Scientist: The target is an SprT-like domain-containing protein from an Acidobacteriota bacterium: MPKCSPRKTDIPQEHAEALRIHLEYCLRLWQLDELAPKIEMRLSNRMTRSIGSANLAKNRITLAAWLFDQPQAIIDEVLCHEAAHLAVHHLHGVGLRPHGREWQALMRRAGVAPRVRITLPNPPPMPRPRRRRRRSGFARAAAALIRW

The starting design is an 80-residue minibinder: MEGMPGIFAYFDEGDRSYSAILIPQGDRIKVAMFRYPGPGEEAMLLKVEVEYAKSLEDAIRIIREKFTKKQAEELIKQIL

Folding the sequences together gives this model.
Amino acid sequence: MPKCSPRKTDIPQEHAEALRIHLEYCLRLWQLDELAPKIEMRLSNRMTRSIGSANLAKNRITLAAWLFDQPQAIIDEVLCHEAAHLAVHHLHGVGLRPHGREWQALMRRAGVAPRVRITLPNPPPMPRPRRRRRRSGFARAAAALIRW
Amino acid sequence: MEGMPGIFAYFDEGDRSYSAILIPQGDRIKVAMFRYPGPGEEAMLLKVEVEYAKSLEDAIRIIREKFTKKQAEELIKQIL
Repeated sequence: MPKCSPRKTDIPQEHAEALRIHLEYCLRLWQLDELAPKIEMRLSNRMTRSIGSANLAKNRITLAAWLFDQPQAIIDEVLCHEAAHLAVHHLHGVGLRPHGREWQALMRRAGVAPRVRITLPNPPPMPRPRRRRRRSGFARAAAALIRW
Repeated sequence: MEGMPGIFAYFDEGDRSYSAILIPQGDRIKVAMFRYPGPGEEAMLLKVEVEYAKSLEDAIRIIREKFTKKQAEELIKQIL
């Protein structure tokens, strides 16, 4: 049977299944198994300055397309980070600091250090600045530090 | 499975990596088995296989069937 053409927001099938399984694993550790079918995951080809995001109102995780060029451990960490935002919202509602105590506790329960900056071994694609050339001191481009 | 946590087991063997994730779901255990692409290989080479076990013992039998002897023993050490 021919498949429907994938939409540009569709995560590749093998990664989509792996992400869903890891989401279920995190939610199990948080005893929030019932949340798993309520969470939508999307890919964005336009996300160049962020590695992932969580839309609390829609229970939606969006991941940058270039995230899948990273080692699996990084992909899993980013998923856990975004899922924890949805979990905090589910448990406590609005008004808490995004990376506050409640978020940090969930990250630690999942065995993930609750960091808000990540160094990527494979740098993300460069945005295309068109306005002007900047003078810069070039450093090594071996890795990129990303802040959520 | 009453009170069972999710379990994540992982094994590096040279330039290849493998994992098994066990997630209790009702009266079954979801056994997800991963074979990761090696360095320089395309990310789409990730292989995921899922089976459902009736018990932890059944999950271990599935892992022994799906992985080599060495891989299975290293994963099972982390499950038990």

Where do they meet?

Colleague: The binder's sheet lies against a mostly helical site, spanning target residues E14 to L29 and F68 to D76. Binder I21, I23, A32 and F34 cover a hydrophobic patch formed by the target's A18, I21 and Y25, while binder K30 forms a salt bridge with target E24. All structures and binding effects here are computed, not measured.

Scientist: Does Y36->H/V48->S improve recognition of the target?

Colleague: No, predicted recognition is far worse. On the binder's strands, Y36 rests against target Q72 and V48 against target E17. The smaller, more polar replacements may weaken that packing, but the variant has no reliable placement, and neither change can be singled out.

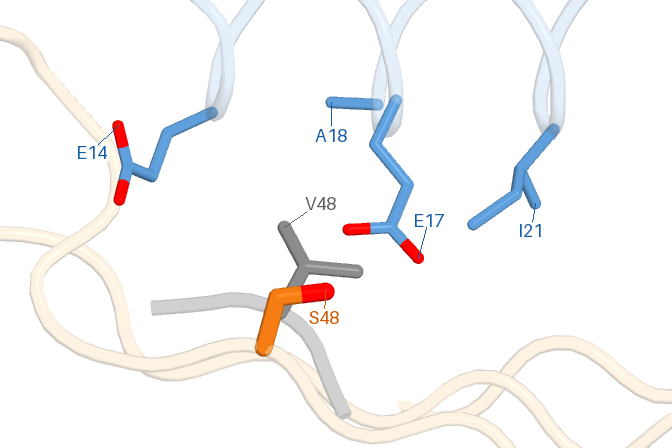
V48->S laid onto the parent's pose near target E17 and A18, with the old side chain gray, the new one orange and target residues blue. Each close-up shows one of several predicted models, with close polar atoms joined by dashes; the text counts only contacts that most of the models share.

Scientist: Would F8->K/I23->L be preferred over the parent sequence?

Colleague: Yes, it is predicted to bind better and becomes the parent sequence. On the first strand, K8 lies against target Y25 as F8 does, plausibly using its hydrocarbon stem. On the second, L23 keeps target E24 and Y25 and adds R28, although binder Q25 loses its hydrogen bond to E24. Either change could supply the gain.

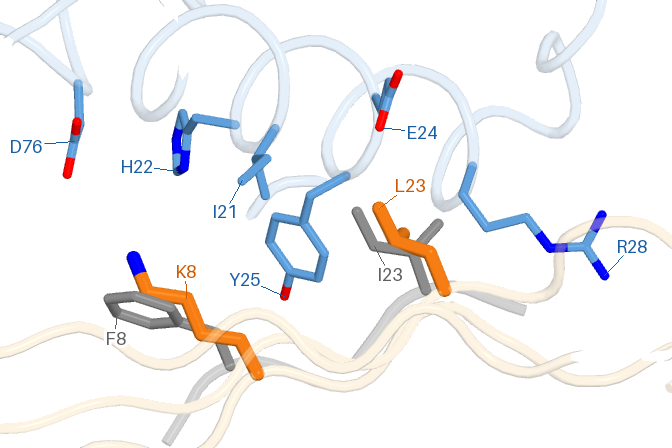
F8->K/I23->L with target E24, Y25, R28 and D76.

Scientist: Is binding worse or better with A43->Q/V48->W?

Colleague: Much worse, by prediction. The loop residue A43 grazes target H15 and F68, whereas Q43 makes no lasting contact. W48 keeps target E17 but loses A18, so the extra bulk may fit poorly, though the two effects are inseparable.

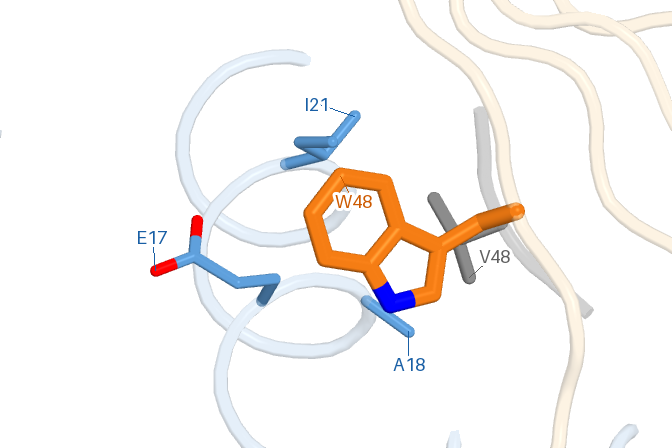
V48->W with target E17, A18 and I21.

Scientist: Does Q25->E leave affinity intact?

Colleague: No, predicted affinity drops. Binder Q25 has no stable contact in the parent sequence, but glutamate puts a negative charge near target E24. Repulsion is the likely cost, alongside some rearranged contacts at target R28.

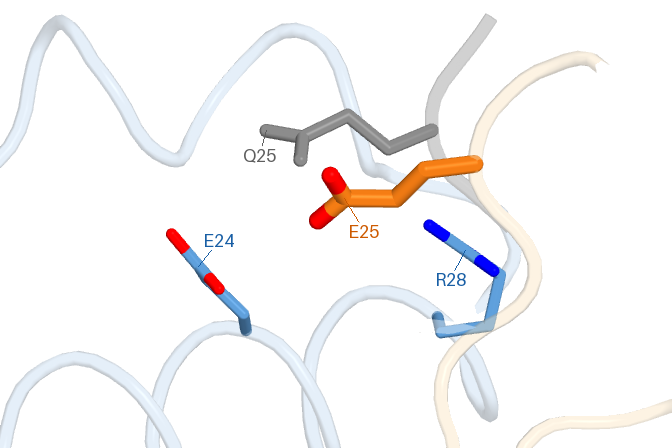
Q25->E with target E24 and R28.

Scientist: Does G3->D improve recognition?

Colleague: No, modelled recognition is essentially unaffected. Both residues only brush target R28 from the binder's opening loop. Binder E2 gains a backbone hydrogen bond to R28, but the change is not kept.

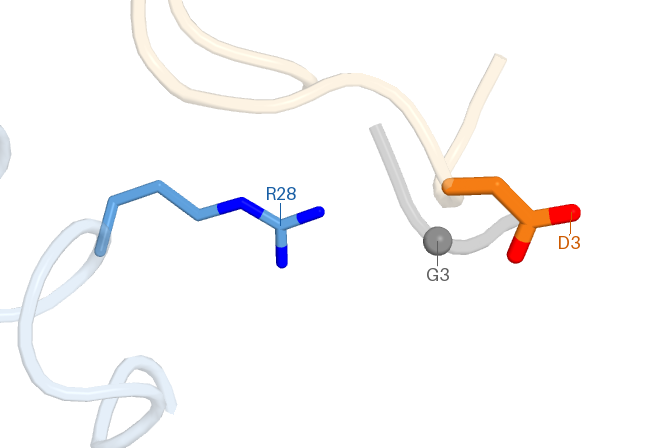
G3->D with target R28.

Scientist: Would I21->Y be preferred?

Colleague: No, the parent sequence is expected to bind far better. Binder I21, on the second strand, nestles against the target's I21 and Y25. With tyrosine, no dependable complex emerges, suggesting that a large ring with a hydroxyl doesn't fit this hydrophobic center.

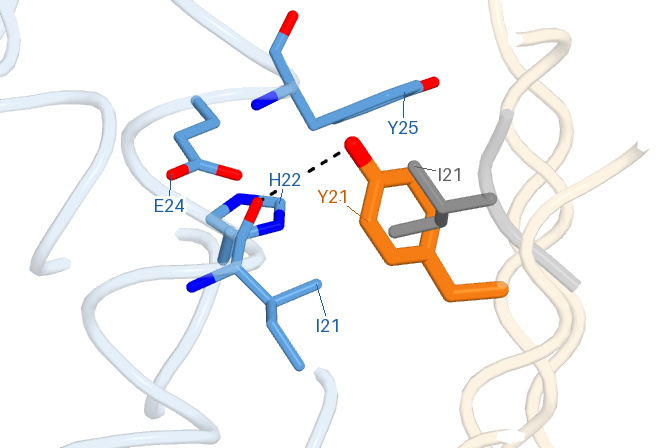
Binder I21->Y with target I21, H22 and Y25.

Scientist: Is binding worse or better with K8->E/L23->M?

Colleague: The prediction is far worse, and the binder's placement becomes uncertain. Both original residues touch target Y25. Glutamate might be repelled by the nearby target D76, and flexible methionine might pack less firmly than leucine, but neither explanation is isolated.

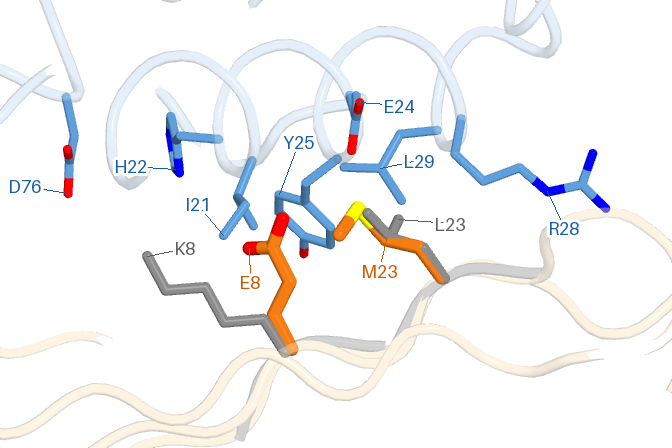
K8->E/L23->M laid onto the parent's pose near target E24, Y25, R28 and D76.

Scientist: Does K8->R leave affinity intact?

Colleague: Yes, computed affinity is about the same. Arginine also lies against target Y25 and shares lysine's long stem and positive charge, which probably makes them interchangeable. The parent sequence keeps lysine.

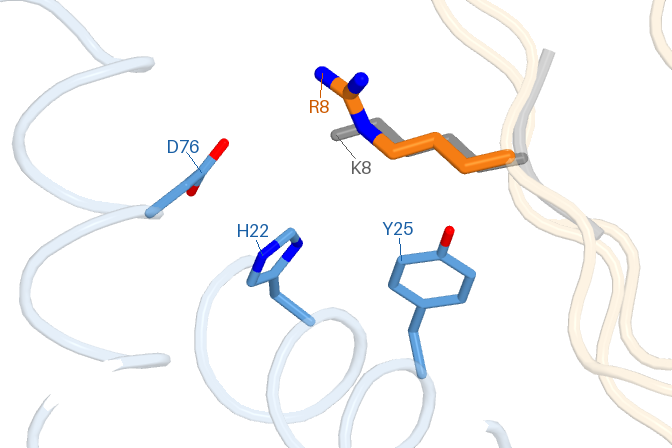
K8->R with target H22, Y25 and D76.

Scientist: Does I7->E/F34->Y improve recognition?

Colleague: No, predicted recognition falls sharply, with no trustworthy binding arrangement. Binder I7 only skims target Y25, while F34, on the third strand, covers target A18 and I21. A hydroxyl could be costly to bury there, but a charge at position 7 could also disturb the binder's sheet.

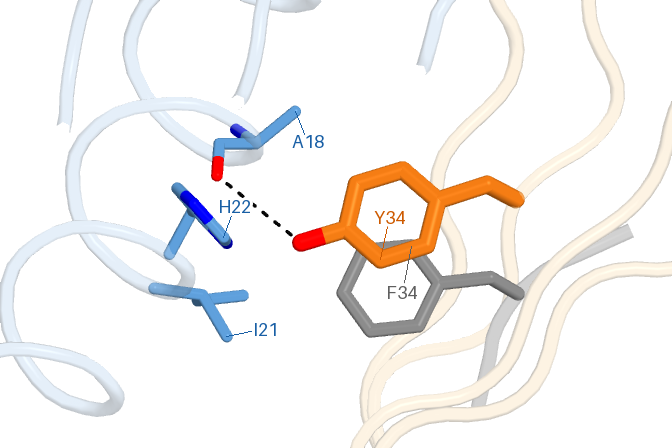
F34->Y with target A18, I21 and H22.

Scientist: Would I21->Y/F34->Y be preferred?

Colleague: No, the models strongly favor the parent sequence. Both positions normally press on target I21, and the variant finds no convincing placement. Since I21->Y alone does similar damage, this tells us little about F34->Y.

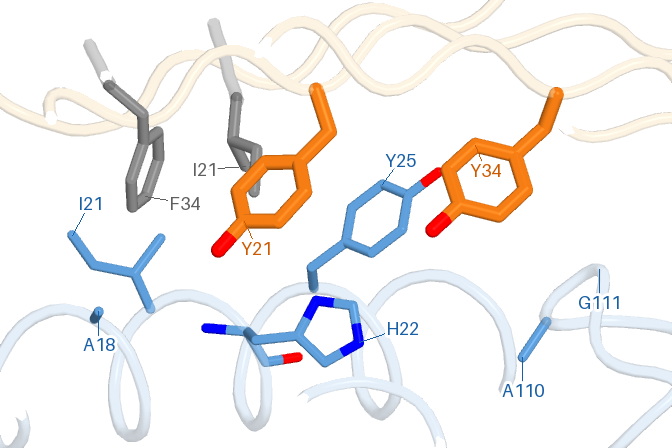
Binder I21->Y/F34->Y with target A18, I21, H22 and Y25.

Scientist: Is binding worse or better with Y36->W/V48->N?

Colleague: Far worse in the prediction. W36 keeps target Q72, adds a hydrogen bond to it and reaches H15 and A18. N48, however, trades valine's packing on target E17 and A18 for glancing contact with E14 and E17. Every variant replacing V48 so far fares badly, which hints that valine matters, but each carries a second change.

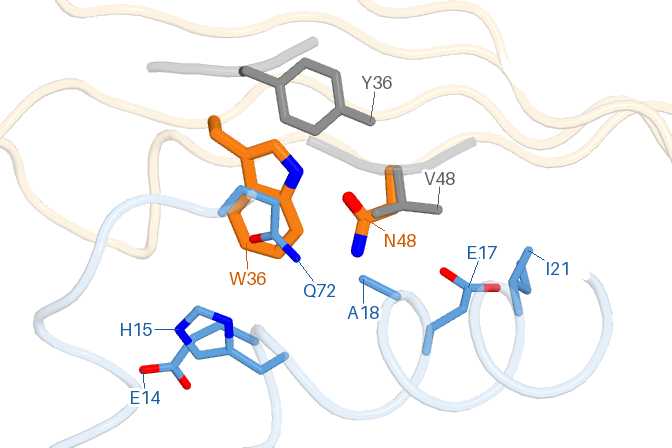
Y36->W/V48->N with target H15, E17, A18 and Q72.

Scientist: Does K70->E leave affinity intact?

Colleague: Yes, it is expected to stay about level. Neither residue engages the target from the binder's second helix, which probably explains why reversing the charge matters so little. K70 stays.

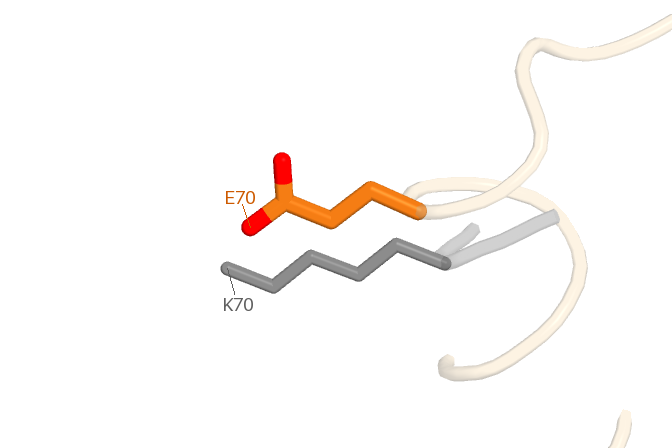
K70->E, with no target residue close enough to show.

Scientist: Does G6->P improve recognition?

Colleague: Yes, predicted recognition improves, and this becomes the parent sequence. Glycine hardly reaches target Y25, R28 and L29, whereas the proline ring settles against them and may also stiffen the binder's loop. R28 now hydrogen-bonds to the backbone of binder P24 instead of M4, and loses its packing with L23 and P24.

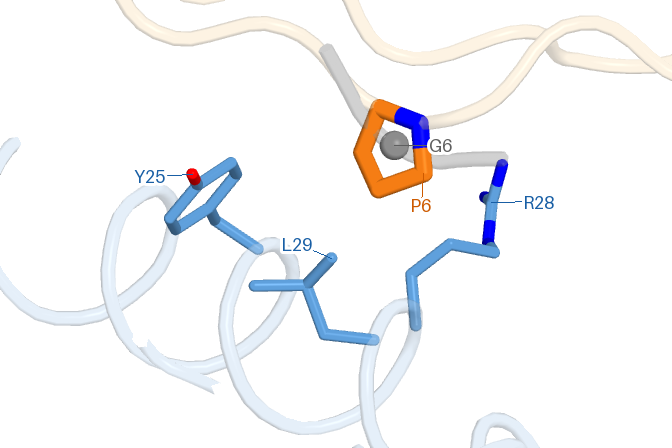
G6->P with target Y25, R28 and L29.

Scientist: Would L46->A be preferred?

Colleague: No, the parent sequence is predicted to bind better. On the fourth strand, L46 leans on target H15, while alanine merely grazes target Q72. Binder L45 takes up contact with H15, apparently without making up for the lost hydrophobic bulk.

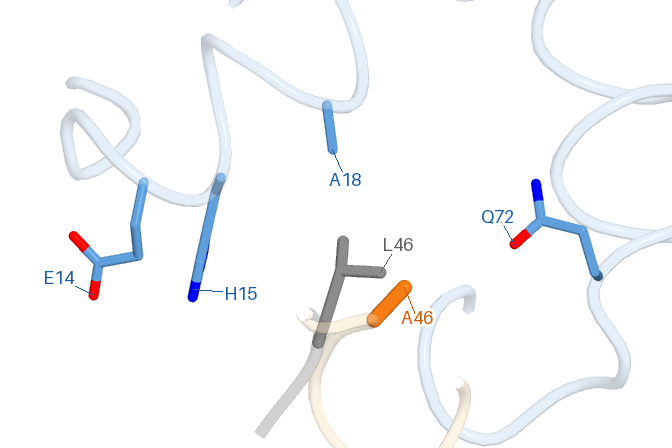
L46->A with target E14, H15 and Q72.

Scientist: Is binding worse or better with E42->K?

Colleague: Neither, as modelled. This binder loop position makes no persistent target contact with either charge, and the parent sequence stands.

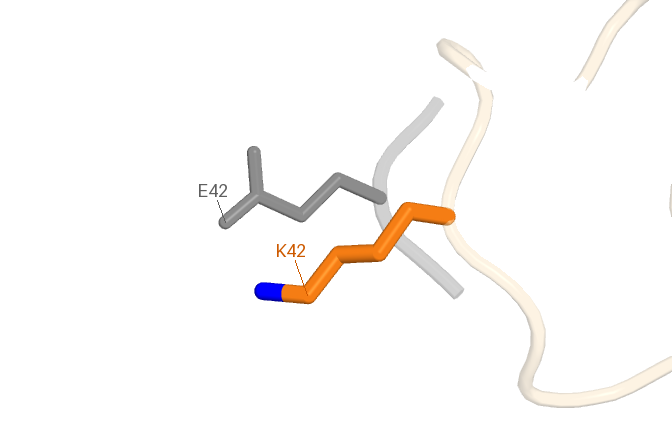
E42->K, with no target residue within drawing range.

Scientist: Does I76->V leave affinity intact?

Colleague: Yes, predicted affinity barely moves. Both side chains sit on the binder's second helix, off the interface. Binder L46 picks up contact with target E14 without evident benefit, so I76 remains.

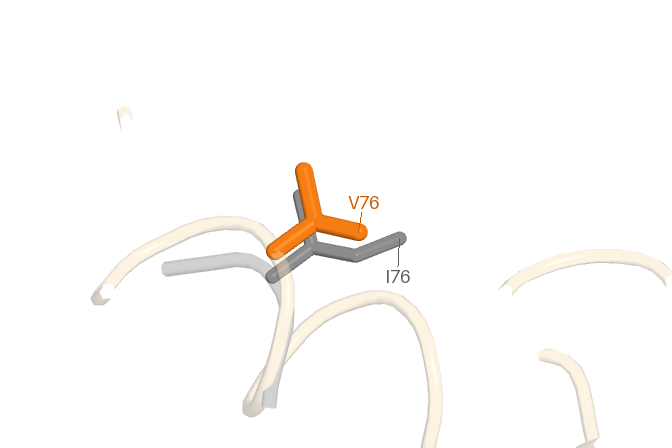
I76->V, with no target residue nearby.

Scientist: Does P6->I improve recognition?

Colleague: No, computed recognition worsens. Isoleucine touches target Y25, R28 and L29 just as proline does, but binder I21 loses contact with target I21, while binder A43 gains target E14. With glycine also behind proline, the ring's shape or backbone restraint seems to matter beyond simple hydrophobic contact.

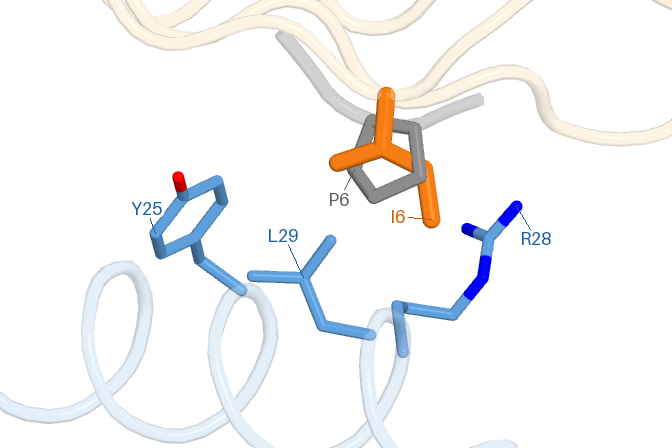
P6->I with target Y25, R28 and L29.

Scientist: Would P37->K be preferred?

Colleague: Yes, it is predicted to bind better and is carried forward. Neither residue, at the end of the third strand, holds a target contact. Elsewhere, binder A43 gains a backbone-to-backbone hydrogen bond with target Q72, and binder M44 settles on target Q70 and P71. Binder K8 loses a salt bridge to target D76, and L46 leaves target H15. Removing proline may let the following loop reposition, though that is an inference.

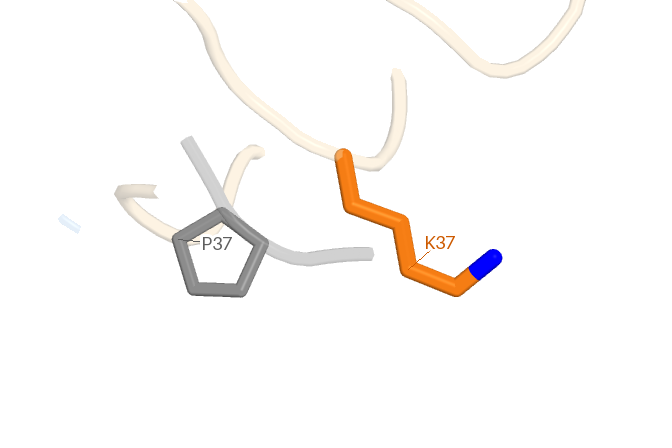
P37->K, with no target residue near enough to draw.

Scientist: Which design comes out best overall?

Colleague: The one carrying G6->P/F8->K/I23->L/P37->K, with far better predicted binding than the start and a confidently modelled interface: MEGMPPIKAYFDEGDRSYSAILLPQGDRIKVAMFRYKGPGEEAMLLKVEVEYAKSLEDAIRIIREKFTKKQAEELIKQIL

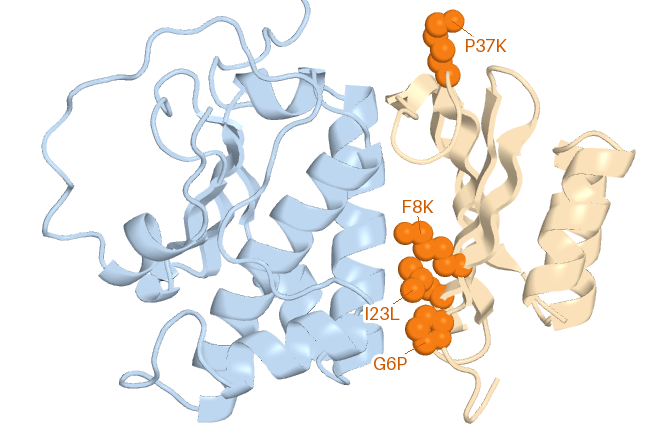
The final complex, with the target pale blue, the binder pale orange and side chains differing from the start as orange spheres.

Scientist: So what does this target want from a binder?

Colleague: The predictions favor a closely fitting hydrophobic sheet face, with binder I21, L23, A32 and F34 over the target's A18, I21, H22 and Y25. Beside it, they favor proline at 6 against target Y25, R28 and L29, and lysine or arginine at 8. Binder K30 pairs with target E24, and the backbone of P24 with target R28.

At the other end, binder Y36, A43 and M44 meet target Q70 to Q72, with lysine favored over proline at 37. Binder L45 and V48 supply hydrophobic contact with target E14, H15 and E17.

The predictions argue against tyrosine at binder position 21, glutamate at 25 and trimming L46 to alanine. Glutamate at 7 or 8, methionine at 23, tyrosine at 34, glutamine at 43 and replacements at 36 or 48 are suspect, but appear only in paired changes. The changes at 3, 42, 70 and 76 make little predicted difference.